Scientist: The starting design is an antibody Fv, numbered sequentially along each chain: VH: QVQLVQSGAEVKKPGASVKLSCKASGFSINALLTSWVRQAPGQGLEWMGEINPLGGYLNYAQKFQGRVTITADTSTSTAYMELSSLRSEDTAVYYCARILMFGAPRRLNGYAFVFGSWGQGTLVTVSS VL: DIQMTQSPSSLSASVGDKVTITCHASQGIRNLLAWYQQKPGKAPKPLIYAASNLASGVPSRFSGGGSGADYTLTISSLQPEDFATYYCQQDYSDPLTFGQGTKVEIK

Its target is a bacterial DUF2171 domain-containing protein: MHVPEDVHVGRVDHVEGKYLKLTKTDSDDACHHWVPLDWVEKVTDQGVFLNKNVEEFLWGRLDEEPKH

The two are predicted to dock like this:
Amino acid sequence: MHVPEDVHVGRVDHVEGKYLKLTKTDSDDACHHWVPLDWVEKVTDQGVFLNKNVEEFLWGRLDEEPKH
Amino acid sequence: QVQLVQSGAEVKKPGASVKLSCKASGFSINALLTSWVRQAPGQGLEWMGEINPLGGYLNYAQKFQGRVTITADTSTSTAYMELSSLRSEDTAVYYCARILMFGAPRRLNGYAFVFGSWGQGTLVTVSS
Amino acid sequence: DIQMTQSPSSLSASVGDKVTITCHASQGIRNLLAWYQQKPGKAPKPLIYAASNLASGVPSRFSGGGSGADYTLTISSLQPEDFATYYCQQDYSDPLTFGQGTKVEIK
């Protein structure tokens, strides 16, 4: 999973409702995180690309399973 | 910019089916959560269901369960909604729409959302 | 399902008037409420998300408020382009549900 800076920020575990659940094994803090599906700009053979930069990703990702 | 272009108006008889299309441009349909909302003449808005082809996500309003089928074709960036066993009360404008998600206003663990981009609507008329 | 009840169903007002529309949810929805404007023959346009936040490009005369189960949309100085039907919508739980609409007419 990539941001516009061509930086890898995580790995998709699966789609969970309106969110992408990210794996903990490829996470900077060894925890699961969730990002809204609305952040996905495109999906290619090279991966999932977000419309958020690294700072926006780190501040906006959810640290717990979303309630809604 | 995402643009959603819907198929043209349909006239159907009771008992028939209709399949409407919604073509996305400027964005991959497999990354786009696409929702369907209808509006009967002179009436309010009614959510029918949604699809995101990424991971095979589907969600239907229970009212339409068993009559509605929402699909997508990622090769053409097109979502579809099929409604079967049509009745006169299914006469409505049918919209496809894209969810936009925003940070929750308080300590809620989740994002708020709105329908931010809408197709132009497709009138379906069911009459004998 | 969460029922959304708007009040009034319609109103007439003059250019420059302050207009307030209310939306009552059948349970608390924790500010997960949107407002839409719809003109005849057009798709709805988002105005407010999360009870009080303006959507992009929406004039500042529009504002949202409320909490719990009771919410308001306010137009501080009504303009000719503001006559339309307004809908509230909860995004707290599925199925997503809309209010029945409030038609605003210019006198």
């Amino acid at each position: 999973m990539h941001v516009p800076e061509d930086v890898h920020v995580g790995r998709v575990d699966h789609v969970e409702g309106k969110y992408l659940k990210l794996t903990k094994t490829d996470s900077d803090d060894a925890c699961h995180h969730w990002v809204p599906l609305d952040w996905v700009e495109k999906v290619t053979d090279q991966g999932v690309f977000l419309n958020k930069n690294v700072e926006e990703f780190l501040w906006g990702r959810l640290d717990e399973e979303p309630k809604h | 910019q995402v643009q959603l272009v819907q198929s043209g108006a349909e006239v159907k008889k009771p008992g028939a089916s209709v399949k409407l299309s919604c073509k996305a441009s400027g964005f991959s349909i497999n990354a786009l959560l696409t929702s369907w909302v209808r509006q009967a003449p002179g009436q309010g808005l009614e959510w029918m269901g949604e699809i995101n082809p990424l991971g095979g996500y589907l969600n239907y309003a229970q009212k339409f369960q068993g009559r509605v089928t929402i699909t997508a074709d990622t090769s053409t960036s097109t979502a579809y909604m099929e409604l079967s066993s049509l009745r006169s009360e299914d006469t409505a404008v049918y919209y496809c729409a894209r969810i936009l998600m925003f940070g929750a206003p308080r300590r809620l663990n989740g994002y708020a959302f709105v329908f931010g981009s809408w197709g132009q609507g497709t009138l379906v008329t069911v009459s004998s | 399902d969460i029922q959304m009840t708007q009040s009034p169903s319609s109103l007439s007002a003059s250019v420059g008037d302050k207009v307030t529309i209310t939306c009552h949810a059948s349970q608390g929805i924790r500010n997960l409420l949107a407002w839409y404007q719809q003109k005849p023959g057009k798709a709805p346009k988002p105005l407010i998300y999360a009870a009080s936040n303006l959507a992009s490009g929406v004039p500042s005369r529009f504002s949202g408020g409320g909490s719990g189960a009771d919410y308001t949309l306010t137009i501080s100085s009504l303009q000719p382009e503001d006559f339309a039907t307004y809908y509230c919508q909860q995004d707290y739980s599925d199925p997503l549900t809309f209010g029945q609409g409030t038609k605003v007419e210019i006198k």

How does the antibody sit?

Colleague: All structures and binding effects here are computed predictions, not measurements. In CDR-H3, heavy-chain Tyr111 lies against target Tyr19, Pro36, Trp39 and Leu62 and hydrogen-bonds to Tyr19 and the Gly60 backbone. CDR-H2 covers target Val15, Gly17 and Leu37. Heavy-chain Glu50 and Arg98 form salt bridges with target Lys18 and Asp38, respectively.

Scientist: What about heavy-chain phenylalanine 27 to lysine with tyrosine 111 to histidine?

Colleague: Predicted affinity decreases. Phe27 rests on target Glu41, and histidine probably covers less of Tyr111's hydrophobic site. The mutant has no reliable placement, so its contacts are unknown.

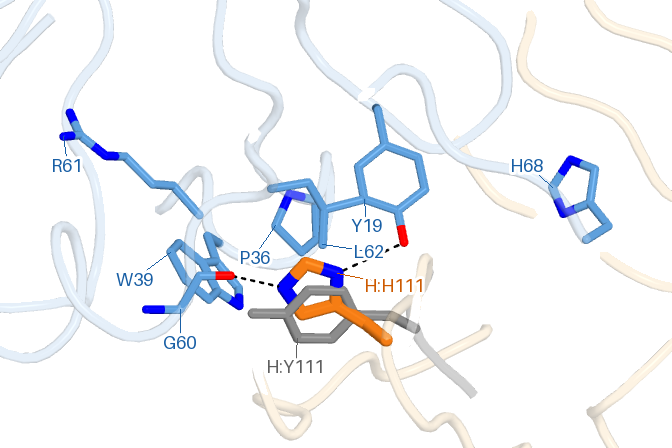
Heavy-chain tyrosine 111 (gray) to histidine (orange), with target Tyr19, Pro36, Trp39 and Leu62 (blue). Here and below, any dashes link polar atoms that lie close in one sampled model; some don't hold up in repeat predictions, and the text doesn't count them.

Scientist: And heavy-chain phenylalanine 27 to serine, leucine 100 to tyrosine and tyrosine 111 to asparagine?

Colleague: The predicted effect is strongly negative, and the pose is uncertain. Two contacting rings give way to small polar groups, while Leu100, which grazes target Asp38, grows. Any of these could contribute.

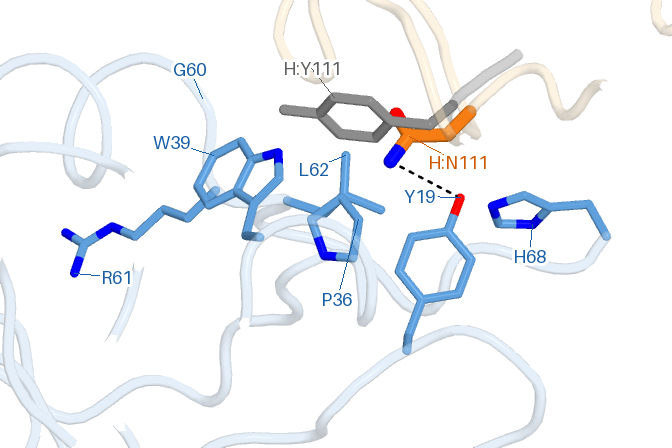
Heavy-chain tyrosine 111 to asparagine, near target Tyr19, Pro36 and Trp39.

Scientist: Light-chain serine 93 to threonine?

Colleague: That is computed to be favorable and becomes the current lead. Neither residue steadily touches the target. Heavy-chain Asn52 gains a hydrogen bond to the target Gly17 backbone, but any link is indirect.

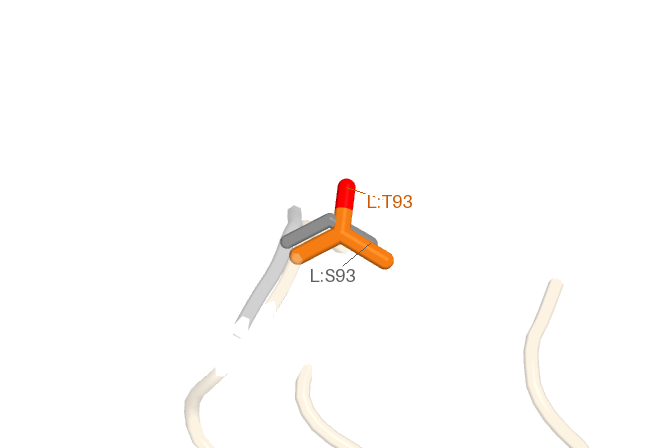
Light-chain serine 93 to threonine, with no target residue close enough to draw.

Scientist: Heavy-chain glycine 55 to methionine, methionine 101 to serine and phenylalanine 113 to tryptophan?

Colleague: Predicted affinity increases, and all three carry forward. Where glycine made no steady contact, Met55 reaches a hydrophobic patch of target Val15, Leu20, Leu37 and Val40. Ser101 gives up target Lys18 and Tyr19 but adds a hydrogen bond to Asp38. Trp113 extends from Lys18 to Tyr19, Pro36 and Asp38, perhaps filling the vacated space. The pose also shifts, costing heavy-chain Ile29 and Asn30 their hydrogen bonds, so credit belongs to the set.

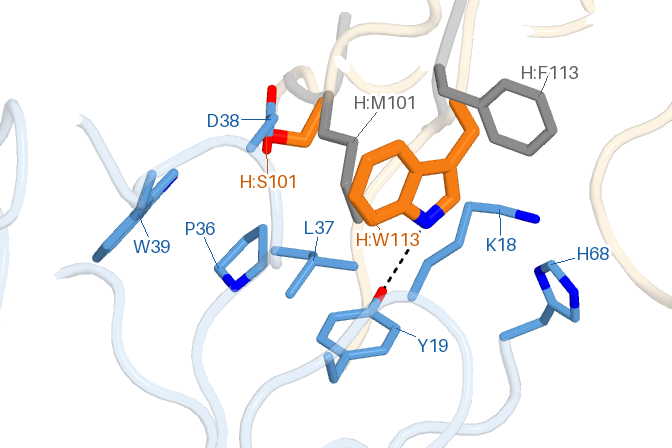
Heavy-chain methionine 101 to serine and phenylalanine 113 to tryptophan, with target Lys18, Tyr19, Pro36 and Asp38.

Scientist: What of heavy-chain asparagine 109 to leucine with tyrosine 111 to phenylalanine?

Colleague: The calculation strongly disfavors it and leaves its placement unresolved. Asn109 only brushes the target's tail in the current lead, though leucine may suit that acidic stretch poorly. Phenylalanine lacks the hydroxyl that Tyr111 offers the target Gly60 backbone.

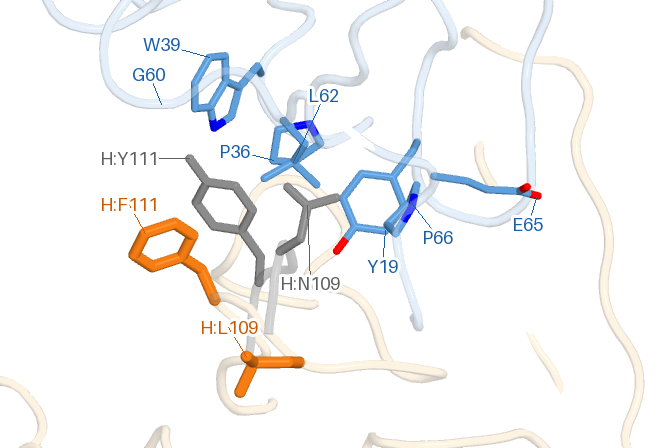
Heavy-chain tyrosine 111 to phenylalanine and asparagine 109 to leucine, overlaid on the earlier pose near target Gly60, Leu62 and Glu65.

Scientist: Light-chain aspartate 94 to phenylalanine?

Colleague: Predicted affinity decreases sharply, and no dependable pose emerges. In the current lead, Asp94 forms a salt bridge with target Lys18, which an uncharged ring cannot supply.

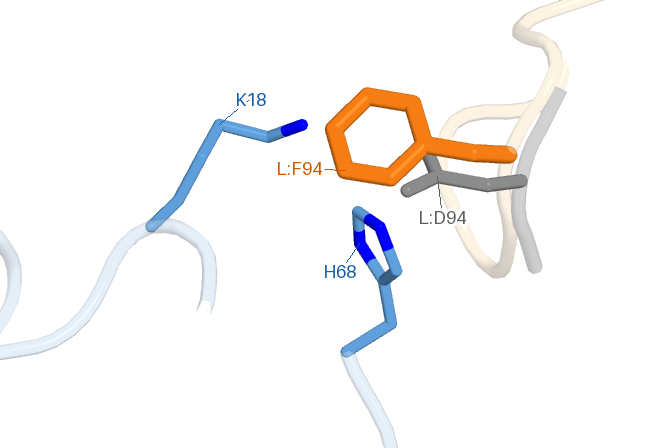
Light-chain aspartate 94 to phenylalanine, overlaid on the earlier pose near target Lys18.

Scientist: Heavy-chain asparagine 109 to arginine?

Colleague: The predicted effect is about neutral, so Asn109 stays. Arginine makes closer contact with target Lys67, including a backbone hydrogen bond. Possibly offsetting that, heavy-chain Leu54 loses target Val40, and heavy-chain Arg106 loses target Trp59.

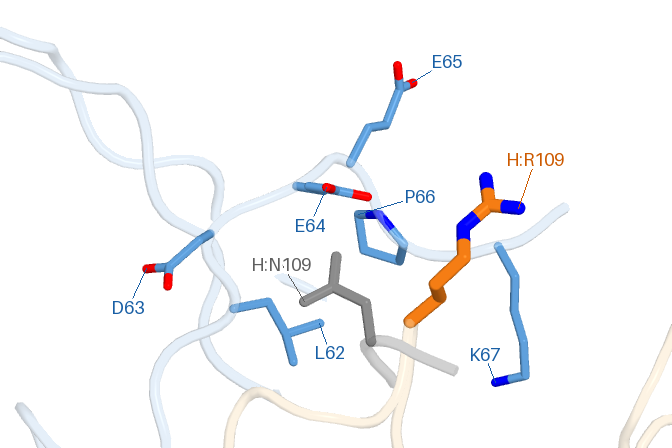
Heavy-chain asparagine 109 to arginine, beside target Leu62 through Lys67.

Scientist: Suppose heavy-chain tryptophan 113 goes back to phenylalanine.

Colleague: Predicted affinity hardly moves, and tryptophan remains. Phenylalanine loses target Asp38 but still covers Lys18, Tyr19 and Pro36, so the smaller ring seems sufficient.

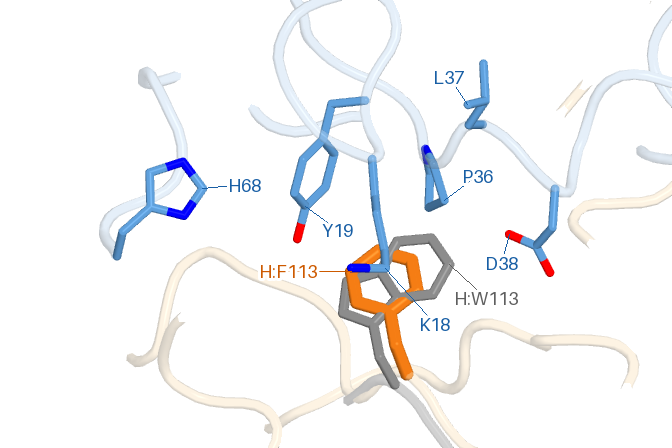
Heavy-chain tryptophan 113 to phenylalanine, with target Lys18, Tyr19, Pro36 and Asp38.

Scientist: Heavy-chain leucine 100 to alanine and serine 101 to asparagine, plus light-chain aspartate 91 to arginine?

Colleague: That mutant is far inferior by the score, with no trustworthy pose. Leu100 and Asp91 only skim target Asp38 and His68, respectively, while Ser101 hydrogen-bonds to Asp38. Asparagine might crowd that spot, but the lost leucine or reversed charge could also matter.

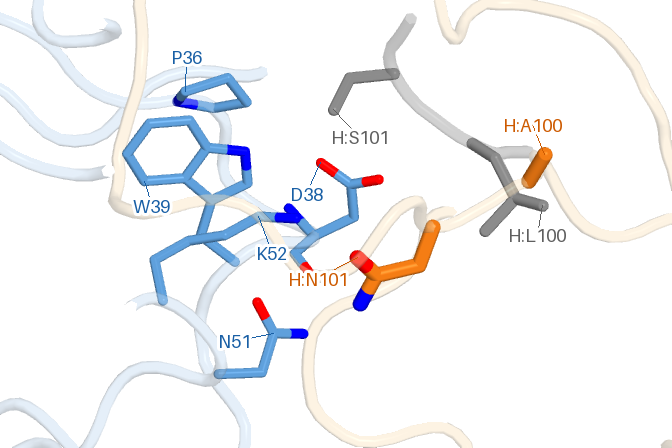
Heavy-chain serine 101 to asparagine and leucine 100 to alanine, overlaid on the earlier pose near target Pro36, Asp38 and Trp39.

Scientist: How about heavy-chain leucine 54 to asparagine with glycine 110 to threonine?

Colleague: The calculation favors the pair, making this the current lead. Leu54 lay against target Val40, Lys42 and Val43. Asn54 keeps both valines and hydrogen-bonds to the Val40 and Glu41 backbone. Thr110 turns glycine's glancing contact with target Tyr19 into a hydrogen bond, and heavy-chain Asn109 gains one to the target Glu65 backbone. Both mutations plausibly satisfy exposed polar groups, though neither is tested alone.

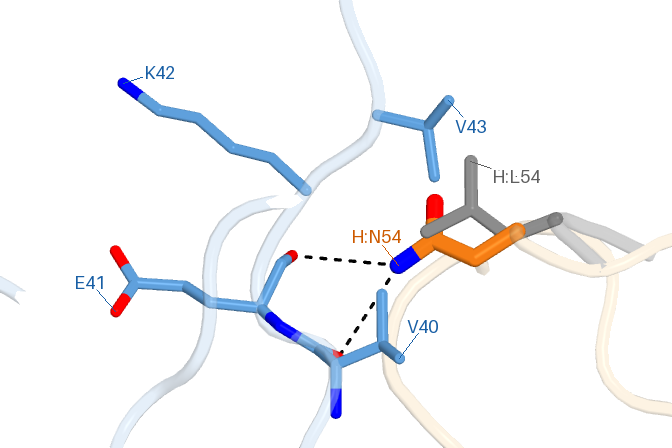
Heavy-chain leucine 54 to asparagine, alongside target Val40, Glu41, Lys42 and Val43.

Scientist: Heavy-chain asparagine 52 to phenylalanine and asparagine 109 to lysine?

Colleague: They are computed to be roughly neutral and are not kept. Phe52 spreads from target Leu37 onto Asp38 and Val40. Lys109 trades hydrogen bonds with the target Glu64 and Glu65 backbone for a salt bridge to Glu64. Gains and losses may cancel.

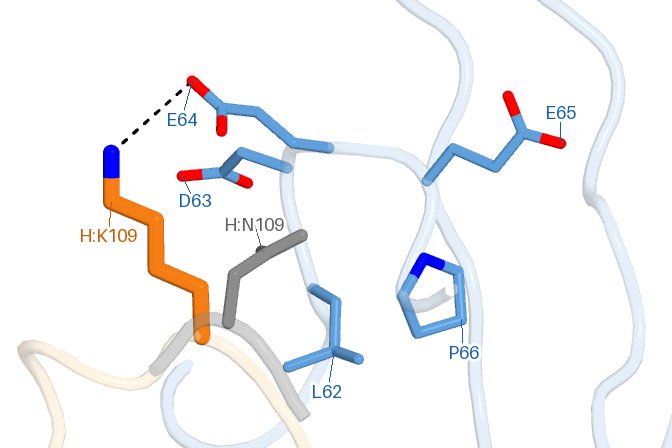
Heavy-chain asparagine 109 to lysine, near target Glu64 and Glu65.

Scientist: Heavy-chain tyrosine 57 to serine with tyrosine 111 to aspartate?

Colleague: Predicted affinity decreases greatly, and the arrangement is unclear. Tyr57 covers target Gly17, Lys18 and Leu37, which serine probably cannot span. Aspartate would put a charge into Tyr111's largely hydrophobic site.

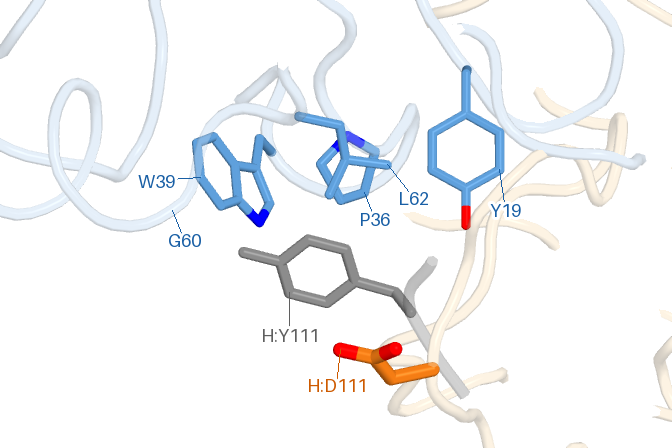
Heavy-chain tyrosine 111 to aspartate, overlaid on the earlier pose near target Pro36, Trp39 and Leu62.

Scientist: Heavy-chain glutamate 50 to tyrosine with serine 101 to asparagine?

Colleague: This is computed to be very unfavorable, without a settled pose. It removes Glu50's salt bridge to target Lys18 and may disturb Ser101's hydrogen bonding to target Asp38. Their shares cannot be separated.

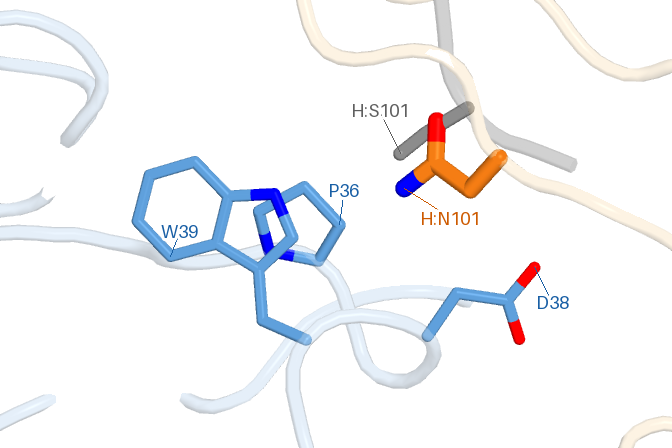
Heavy-chain serine 101 to asparagine, near target Pro36, Asp38 and Trp39.

Scientist: Light-chain aspartate 94 to isoleucine?

Colleague: The predicted effect is negative. The salt bridge with target Lys18 dwindles to a faint touch, and heavy-chain Asn52 loses target Leu37. Since phenylalanine also fares poorly here, the negative charge probably matters.

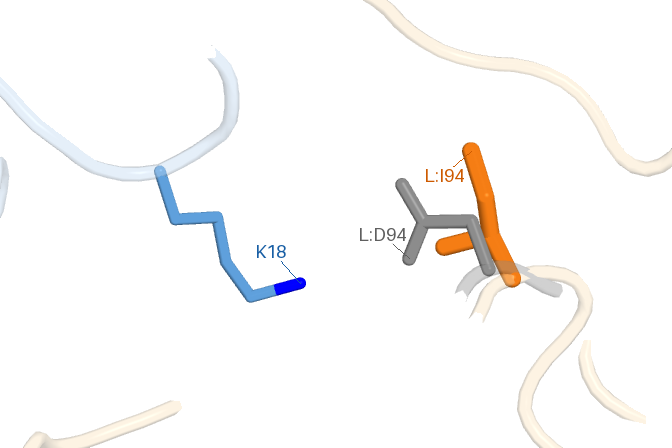
Light-chain aspartate 94 to isoleucine, beside target Lys18.

Scientist: Heavy-chain tyrosine 57 to histidine with tyrosine 111 to phenylalanine?

Colleague: By the score it is much inferior, and its placement is doubtful. Histidine offers target Leu37 a smaller, more polar ring, and phenylalanine cannot keep the hydroxyl bond to target Gly60. Aromatic rings alone apparently do not suffice across these two positions.

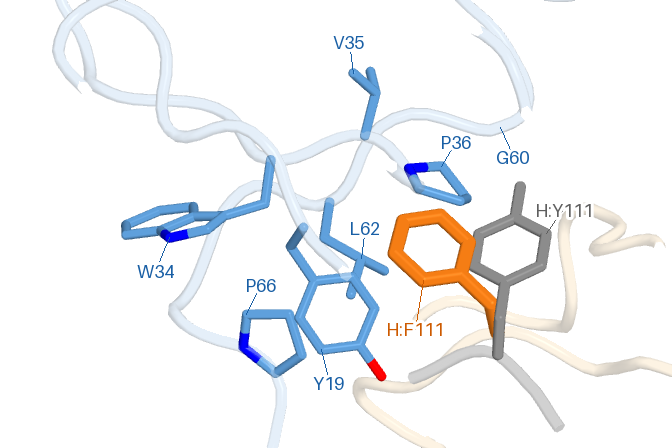
Heavy-chain tyrosine 111 to phenylalanine, with target Tyr19, Pro36, Gly60 and Leu62.

Scientist: And heavy-chain tryptophan 113 to phenylalanine in the current lead?

Colleague: Again predicted affinity is essentially unchanged, and tryptophan stays. Phenylalanine forfeits target Asp38 and a hydrogen bond to Tyr19, and heavy-chain Asn52 loses target Leu37. The retained contact with target Lys18, Tyr19 and Pro36 seems to matter more.

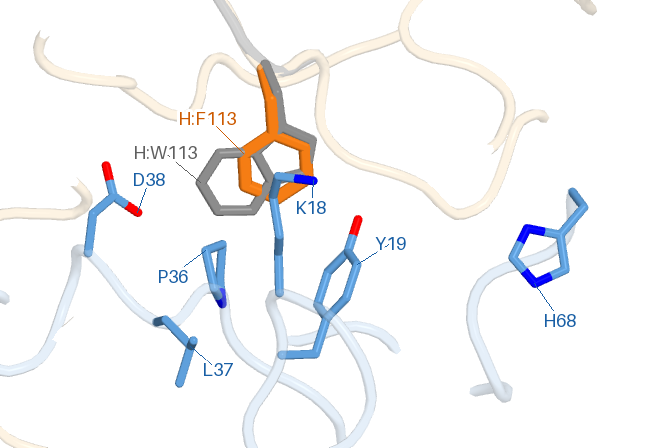
Heavy-chain tryptophan 113 to phenylalanine, beside target Lys18, Tyr19, Pro36 and Asp38.

Scientist: Heavy-chain leucine 108 to arginine and asparagine 109 to lysine, with light-chain proline 95 to lysine?

Colleague: The calculation disfavors them. Unlike leucine, Arg108 engages the target, through a salt bridge to Asp63 and a hydrogen bond to the Trp59 backbone. Lys109 pairs with target Glu64. However, Asn109's hydrogen bonds disappear and heavy-chain Tyr111 loses target Trp39. Light-chain position 95 has no steady contact either way, though losing proline might loosen its loop.

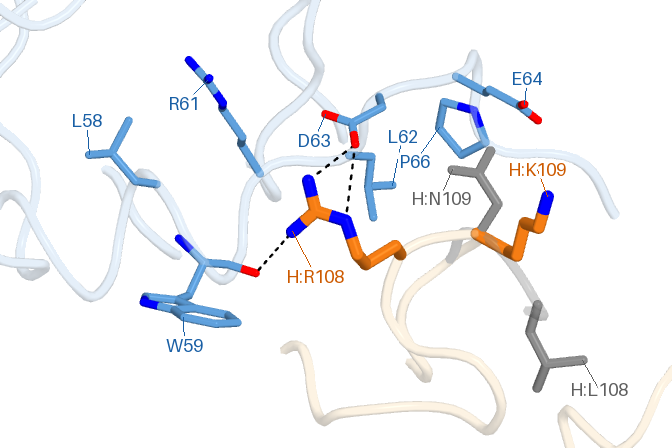
Heavy-chain asparagine 109 to lysine and leucine 108 to arginine, with target Trp59, Asp63 and Glu64.

Scientist: Which design is best overall?

Colleague: The one carrying light-chain Thr93 and heavy-chain Asn54, Met55, Ser101, Thr110 and Trp113: VH: QVQLVQSGAEVKKPGASVKLSCKASGFSINALLTSWVRQAPGQGLEWMGEINPNMGYLNYAQKFQGRVTITADTSTSTAYMELSSLRSEDTAVYYCARILSFGAPRRLNTYAWVFGSWGQGTLVTVSS VL: DIQMTQSPSSLSASVGDKVTITCHASQGIRNLLAWYQQKPGKAPKPLIYAASNLASGVPSRFSGGGSGADYTLTISSLQPEDFATYYCQQDYTDPLTFGQGTKVEIK

It is far superior to the start by the score, with a moderately confident predicted interface.

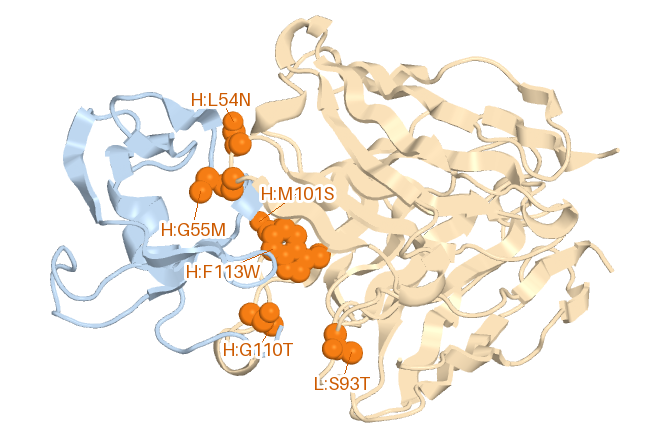
The final complex, with the target pale blue, the binder pale orange and changed side chains as orange spheres.

Scientist: So what does this target want from a binder?

Colleague: The predictions favor acidic partners for target Lys18, at light-chain 94 and probably heavy-chain 50. They favor tyrosine at heavy-chain 111, among target Tyr19, Pro36, Trp39 and Leu62, and at heavy-chain 57, although neither is changed alone. Heavy-chain 113 takes tryptophan or phenylalanine.

As parts of combinations, they favor hydrophobic methionine at heavy-chain 55 for the target's Leu37 patch, and compact hydrogen-bonding side chains at heavy-chain 54, 101 and 110, facing the target Val40 backbone, Asp38 and Tyr19, respectively.

They argue against hydrophobic replacements for Lys18's acidic partners and against combinations that replace heavy-chain Tyr111 or put asparagine at 101. Adding positive charge toward the target's acidic tail brings no predicted gain in these mutants, even when salt bridges form.